Scientist: The target is the bacterial ethyl tert-butyl ether degradation protein EthD: MVKLVAIYRKPENTDTFDEHYFNVHTPLAEKMPGLRKLEVNKVYGAPMGESNLHLLAEMYFDNKEDLNAAMTSPEGKAAARDLMGFAGKIVSMHFAEVL

The starting binder is: SPQEERQRELWKDLDKLSTAVDEMIARVKKKGESKESVKKEVAKLVAEYMEKYKNNKEAQDFVLAAQKRLLKELAKIKQ

Backbone model:
């Protein structure tokens, strides 16, 4: 099992970001073929000062081939275009393997 | 950051490649272009991106996945 992990730094306006994320972006992401689970985590702090992070999204796939197919699908293209439009300057993307 | 900029460049290239694949499928379906013609066209694009990303295996896998999508969709089209 593998994950596509999106890590969002704090946006200028968290209410505007959350409204778009949950009303527009997650519906697009949920259409990706082979997506098993979308887990969204709000960062509420850090043990040593303030976190510069706002939100962690984890997208689960059975394997690397399924993740790659999803990201190159029409649905993955639509989700990526939306992501770049509202969060392109604050998002980083990572691949992870579930051990 | 430099890493985030490289990620954005890869996303732009994948968007271009995915869009080209969509247009190739449409040309076969709607304009009657040959499957073999578009297979050659995508192979040239793939070769260019494979060279650009020769040191990035994850990017290479995405480029190849886009080619696999074209071949799968073309197989569904009746000539």
């Amino acid at each position: 099992m593998v994950k596509l992990v999106a890590i969002y730094r704090k946006p200028e306006n968290t209410d505007t970001f959350d409204e778009h994320y949950f009303n527009v972006h997650t519906p697009l992401a949920e259409k990706m073929p082979g997506l098993r689970k979308l887990e969204v985590n709000k960062v509420y702090g850090a043990p040593m000062g303030e976190s510069n992070l706002h939100l962690l999204a984890e997208m689960y796939f059975d394997n690397k081939e399924d993740l790659n197919a999803a990201m190159t699908s029409p649905e993955g293209k639509a989700a990526a275009r939306d992501l770049m439009g509202f969060a392109g300057k604050i998002v980083s993307m990572h691949f992870a393997e579930v051990l | 950051s430099p890493q985030e900029e490289r990620q954005r460049e890869l996303w732009k290239d994948l968007d271009k490649l995915s869009t080209a694949v969509d247009e190739m499928i449409a040309r076969v379906k709607k304009k009657g272009e040959s499957k073999e013609s578009v297979k050659k066209e995508v192979a040239k694009l793939v070769a260019e991106y494979m060279e650009k990303y020769k040191n990035n295996k994850e990017a290479q896998d995405f480029v190849l996945a886009a080619q696999k999508r074209l071949l799968k969709e073309l197989a569904k089209i009746k000539q």

Colleague: All structures and binding outcomes here are computational estimates, and none has been measured.

Scientist: The first trial is p.Gln7Glu in the binder's first helix. Gln7 rests against target Met93 and hydrogen-bonds to its backbone. What happens?

Colleague: Predicted binding is reduced, so the starting design stays. The variant cannot be placed reliably on the target. Glutamate lacks glutamine's amide hydrogens, so it may be unable to keep that backbone bond.

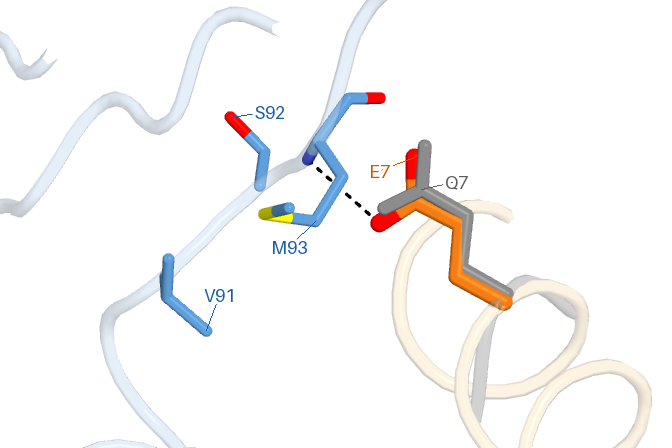
Binder p.Gln7Glu beside target Val91, Ser92 and Met93, with the old side chain gray, the new one orange and target residues blue. Only one of the repeated predictions is pictured each time, with dashes for its possible hydrogen bonds; only those that persist from model to model count as bonds in the text.

Scientist: What about p.Trp11Phe, a turn along that helix, where tryptophan touches target Met71 and Ala80?

Colleague: It brings a large predicted gain and becomes the best design so far. Phe11 nestles among target Met71, Met84 and Met93. The smaller, wholly nonpolar ring probably fits this methionine cluster better.

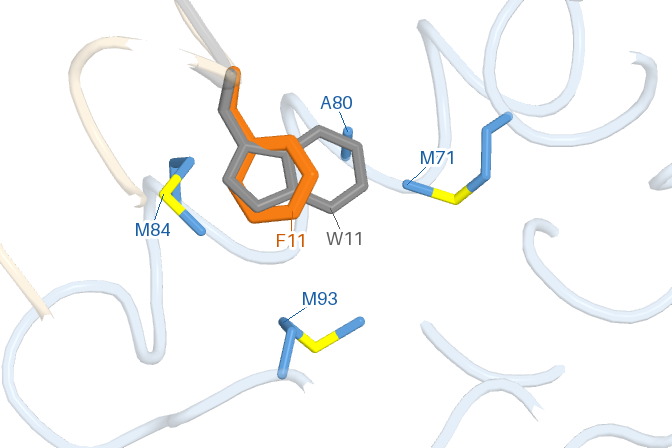
Binder p.Trp11Phe with target Met71, Ala80, Met84 and Met93.

Scientist: Next is p.Gln7Ser + p.Arg69Asn. Binder Gln7 touches target Ser92 and bonds to the Met93 backbone, while Arg69, in the binder's third helix, bonds to target Thr72's backbone and touches Pro74.

Colleague: The pair is predicted to impair binding severely and is dropped. No dependable arrangement emerges. Both shorter side chains may fall short of the target's backbone, but their effects cannot be separated.

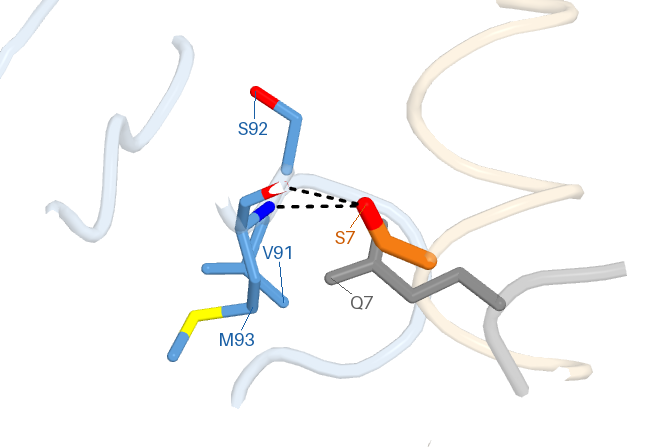
Binder p.Gln7Ser near target Val91, Ser92 and Met93.

Scientist: And p.Met24Gly + p.Glu58Asp? Binder Met24 has no persistent target contact, while third-helix Glu58 forms a salt bridge with target Lys64 and touches Phe95.

Colleague: Predicted binding is improved, and both changes carry forward. Asp58 keeps the same partners, and binder Arg8 now also leans against target Gly88. Such similar contacts do not clearly explain the gain, and neither change can be credited alone.

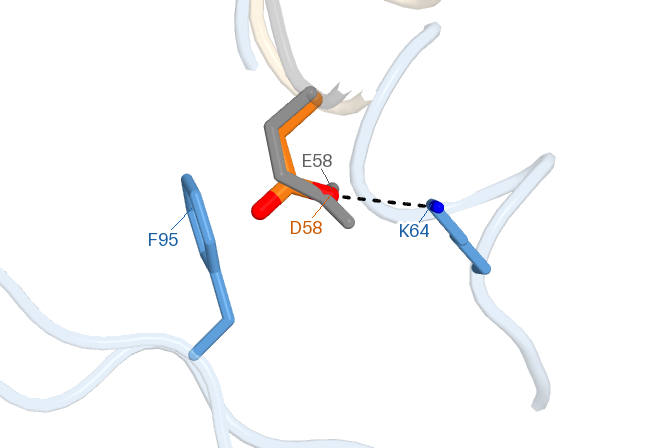
Binder p.Glu58Asp beside target Lys64 and Phe95.

Scientist: How does p.Ala47Lys fare? This alanine in the binder's second helix makes no lasting contact with the target.

Colleague: Predicted binding is essentially unchanged, so alanine stays. Lysine finds no regular partner either, which probably explains the indifference.

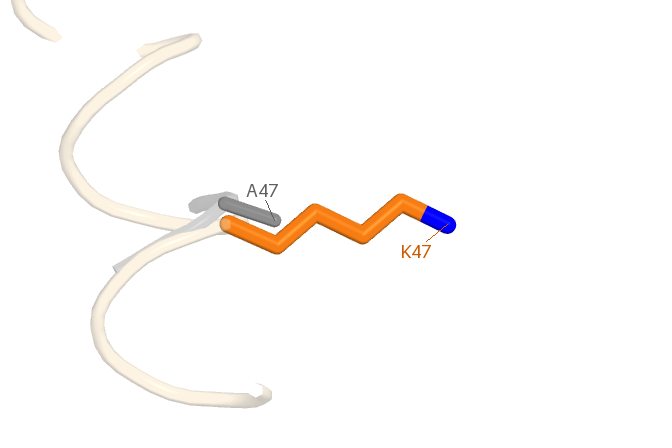
Binder p.Ala47Lys, with no target residue close enough to draw.

Scientist: Then comes p.Asp61Thr in the third helix, where aspartate forms a salt bridge with target Lys64.

Colleague: That is a large predicted loss, and Asp61 remains. The binder's placement becomes uncertain. Threonine removes the charge facing the lysine, and its branching near the backbone may also suit the helix poorly.

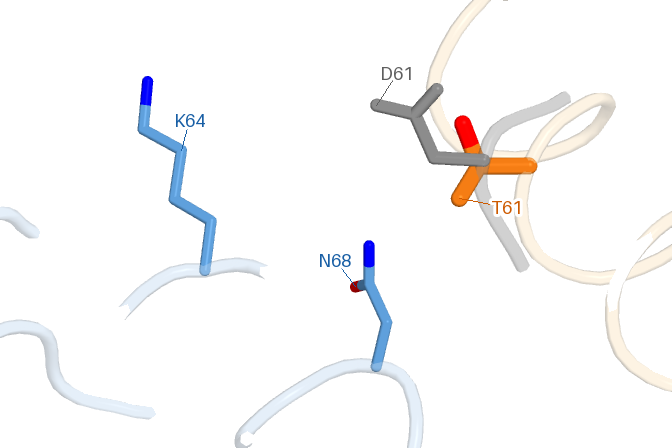
Binder p.Asp61Thr near target Lys64 and Asn68.

Scientist: What of p.Asp61Tyr + p.Ala66Ser? It replaces the same aspartate, along with a binder alanine that touches target Thr72.

Colleague: It is predicted to destabilize the complex greatly, so neither change is kept. The new contacts cannot be trusted. Both replacements of Asp61 remove its charge, suggesting a shared cause, though tyrosine's bulk or the serine could contribute.

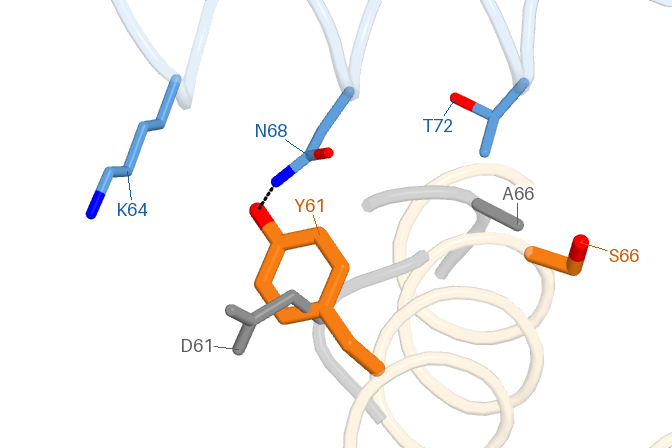
Binder p.Asp61Tyr + p.Ala66Ser with target Lys64, Asn68 and Thr72.

Scientist: The next trial is p.Ala65Ser + p.Ala66Leu. These third-helix alanines lie against target Asn68 and Thr72, respectively.

Colleague: Predicted binding is about the same, and the alanines stay. Ser65 hydrogen-bonds to target Asn68, and both new residues touch Thr72. Binder Phe11 gains contact with target Ala80, but binder Asp15 and Phe62 lose their packing against target Lys77 and Leu67, respectively. The gains and losses may cancel.

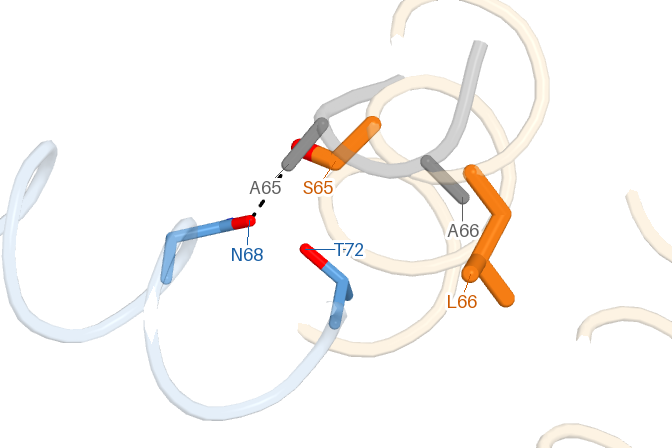
Binder p.Ala65Ser + p.Ala66Leu beside target Asn68 and Thr72.

Scientist: And p.Ala65Leu alone, at the position touching target Asn68?

Colleague: Predicted binding is sharply reduced, so it is set aside. No convincing bound position appears. Since serine is tolerated in the previous trial, the likely problem is too little room for leucine.

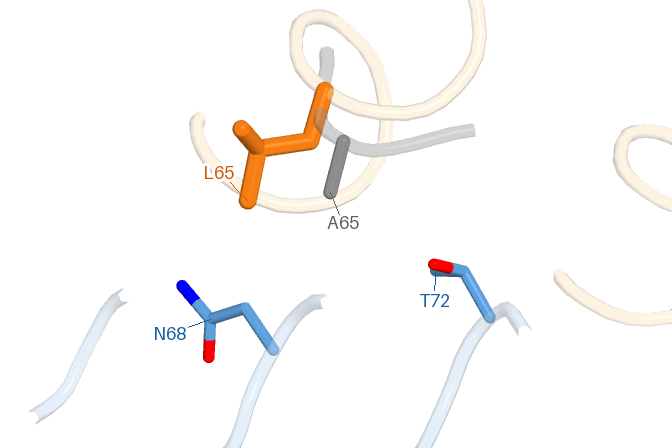
Binder p.Ala65Leu facing target Asn68 and Thr72.

Scientist: What does p.Phe62Ser do? This third-helix ring contacts target Leu67, Asn68, Met71, Thr72 and Phe95.

Colleague: It is predicted to improve binding, giving a new best design so far. Ser62 hydrogen-bonds to target Asn68, and binder Ser18 bonds to target Thr72's backbone, although binder Phe11 loses target Met84. Perhaps the ring crowds this spot despite its many contacts, and a smaller residue lets the helices settle.

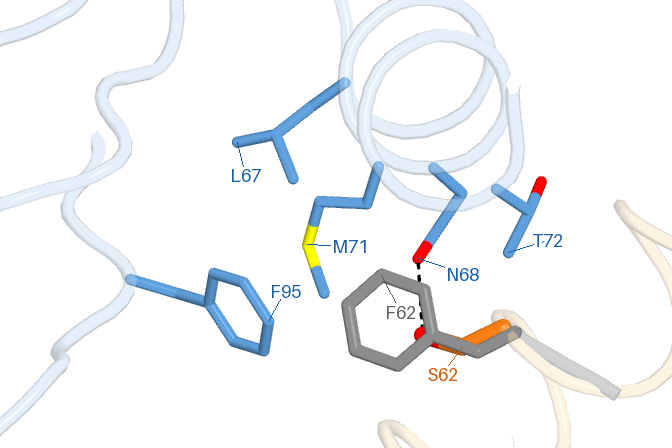
Binder p.Phe62Ser with target Leu67, Asn68, Met71, Thr72 and Phe95.

Scientist: Now p.Glu4Gln + p.Arg69Gln. First-helix Glu4 pairs with target Arg9 and touches Val91 and Ser92. Binder Arg69 bonds to target Thr72's backbone and lies along Ser73 and Pro74.

Colleague: The predicted loss is large, and both changes are discarded. How this variant would sit is unclear. Losing the salt bridge, arginine's reach or both could be responsible.

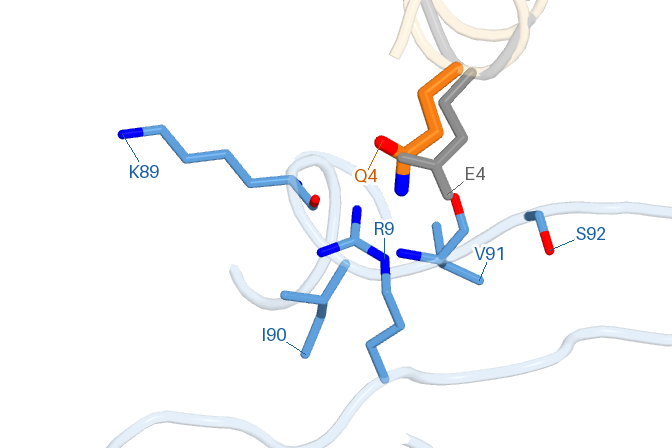
Binder p.Glu4Gln, laid onto the earlier design's pose, near target Arg9, Val91 and Ser92.

Scientist: How about p.Ser18Thr + p.Arg69Leu? Both original binder residues hydrogen-bond to target Thr72's backbone, from the first and third helices.

Colleague: Together they are predicted to impair binding badly, so serine and arginine stay. There is no reliable geometry to inspect. Leucine's side chain cannot hydrogen-bond, and each replacement of Arg69 accompanies a large loss. That suggests arginine matters, although it is never changed alone.

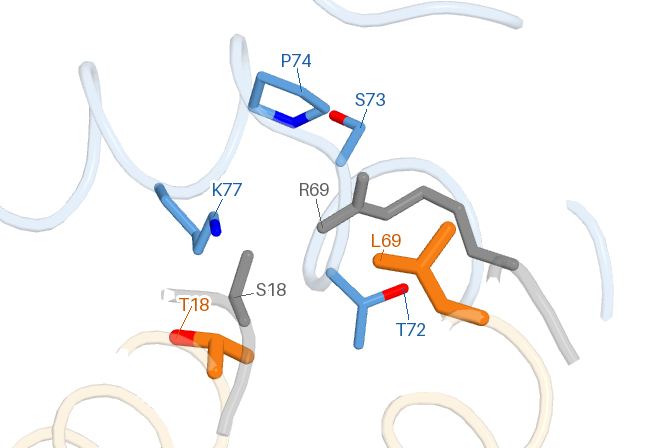
Binder p.Ser18Thr + p.Arg69Leu near target Thr72, Ser73, Pro74 and Lys77.

Scientist: Next is p.Ser37Glu + p.Ala47Lys + p.Ser62Leu. The first two positions, in the second helix, have no consistent target partner, while binder Ser62 bonds to target Asn68.

Colleague: This combination is predicted to stabilize the complex, and all three changes carry forward. Leu62 fits against target Asn68, Met71 and Thr72. Binder Phe11 regains target Met84, while binder Ser18 loses its backbone bond. Glu37 and Lys47 stay unengaged. Leucine plausibly restores nonpolar contact without phenylalanine's bulk, but this trial does not isolate it.

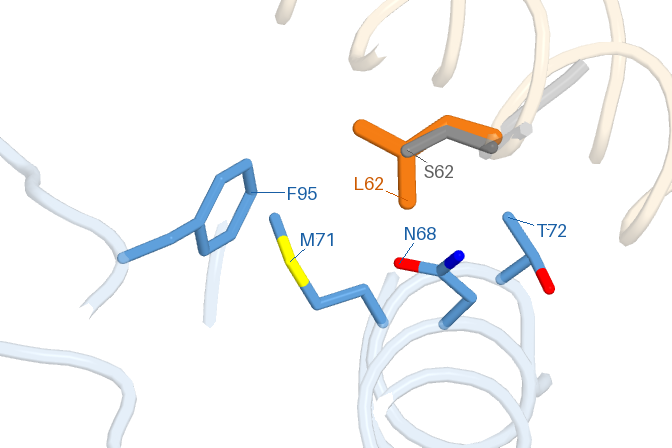
Binder p.Ser62Leu with target Asn68, Met71, Thr72 and Phe95.

Scientist: What happens with p.Ser18Met? That serine now only grazes target Thr72, Ser73 and Lys77.

Colleague: Predicted binding holds about level, so serine remains. Met18 lies against target Thr72 and Lys77, but binder Leu62 and Asp15 lose their respective packing against those residues. Methionine seems merely to take over contacts from its neighbors.

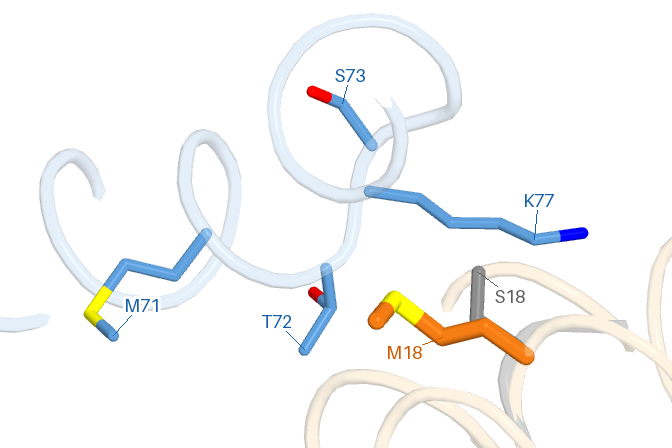
Binder p.Ser18Met beside target Met71, Thr72, Ser73 and Lys77.

Scientist: And p.Arg8His + p.Asp15Tyr + p.Leu62Gln? In the first helix, Arg8 touches target Met84 and bonds to the Gly88 backbone, while Asp15 touches target Lys77 and forms a salt bridge with Arg81. Binder Leu62 meets target Asn68, Met71 and Thr72.

Colleague: A large predicted loss rules the set out. The variant has no well-defined position on the target. It potentially gives up a backbone bond, a charge pair and nonpolar packing at once, so no single change can be blamed.

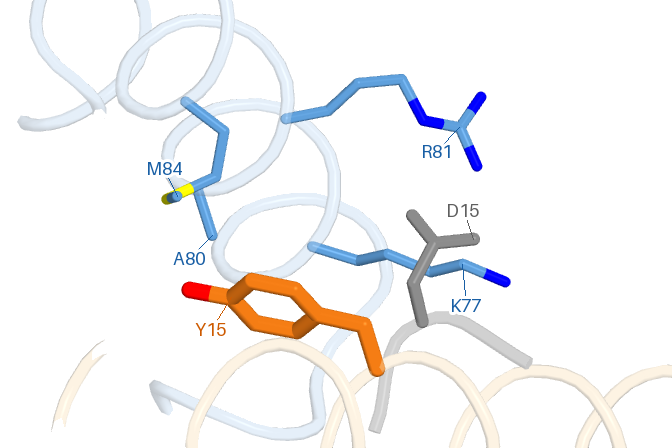
Binder p.Asp15Tyr near target Lys77, Ala80, Arg81 and Met84.

Scientist: Then there is p.Leu62Asn + p.Ala65Tyr, replacing that same leucine and the alanine against target Asn68.

Colleague: Predicted binding is greatly reduced, and neither is adopted. The contacts are too uncertain to describe. Tyrosine may overcrowd binder position 65, as leucine seems to, though the polar Asn62 could also cost something.

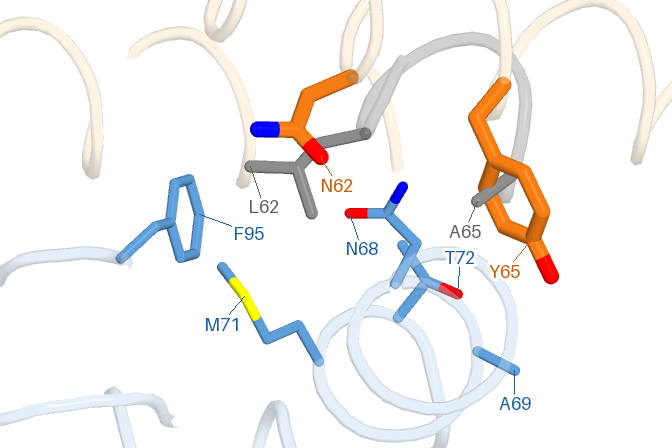
Binder p.Leu62Asn + p.Ala65Tyr with target Asn68, Ala69, Met71 and Thr72.

Scientist: What about p.Asp15Gln alone? The aspartate rests against target Lys77 and Arg81, pairing with the arginine's charge.

Colleague: It is predicted to destabilize the complex markedly, so Asp15 stays. Gln15 touches target Lys77, Arg81 and Met84, and hydrogen-bonds to Arg81 and the Lys77 backbone. Binder Ser18 also reaches Lys77. However, the salt bridge disappears, binder Thr19 loses its bond to target Arg81, and binder Arg8 and Leu62 lose target Met84 and Thr72, respectively. Neutral hydrogen bonds apparently cannot replace a negative charge at this positive patch.

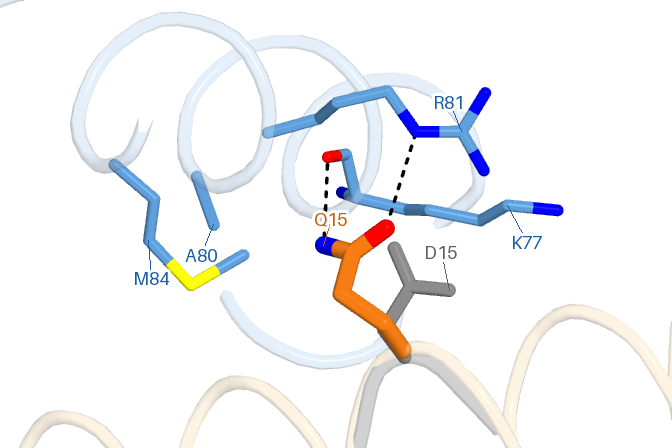
Binder p.Asp15Gln beside target Lys77, Ala80, Arg81 and Met84.

Scientist: How does p.Glu4Phe fare, where glutamate forms a salt bridge with target Arg9?

Colleague: Predicted binding is effectively unchanged, and Glu4 stays. The ring spreads over target Arg9, Lys89, Ile90, Val91 and Ser92. Binder Gln7 and Ser18 gain bonds to the backbones of target Val91 and Thr72, respectively, while binder Arg8 loses target Met84. The new contacts may offset the missing salt bridge.

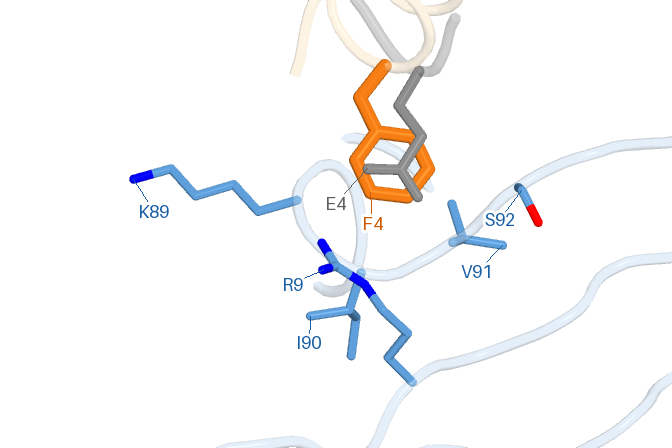
Binder p.Glu4Phe with target Arg9, Lys89, Ile90, Val91 and Ser92.

Scientist: Which design is best overall?

Colleague: It carries p.Trp11Phe + p.Met24Gly + p.Ser37Glu + p.Ala47Lys + p.Glu58Asp + p.Phe62Leu, with a confidently modelled interface and a large predicted gain over the start. Its sequence is: SPQEERQRELFKDLDKLSTAVDEGIARVKKKGESKEEVKKEVAKLVKEYMEKYKNNKDAQDLVLAAQKRLLKELAKIKQ

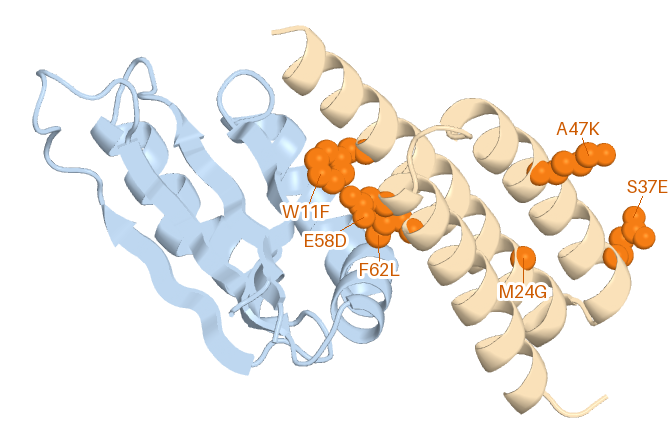
The whole final complex, with the target pale blue, the binder pale orange and side chains that differ from the start as orange spheres.

Scientist: So what does this target want from a binder?

Colleague: In the binder's first helix, the predictions favor phenylalanine over tryptophan at position 11 against the target's methionines, glutamine at 7 for the Met93 backbone, and a negative charge at 15 for Arg81. Binder Thr19 and Asp22 also engage the target's Lys77 and Arg81 patch, and binder Arg8 reaches the Gly88 backbone, though none is tested alone. Position 4 accepts glutamate or phenylalanine.

In the third helix, they favor something smaller than phenylalanine at 62, with leucine in the best design, a small residue at 65, and probably arginine at 69. Aspartate is favored at 61, although its bridge to target Lys64 is not among the final contacts. Binder Asp58, Ala66 and Lys68 complete this face against target Phe95, Thr72 and Glu65, respectively.

The predictions argue against neutralizing binder Asp15 or Asp61, making position 7 acidic, or putting bulk at 65. They appear to reward matching size and charge more than simply adding contacts.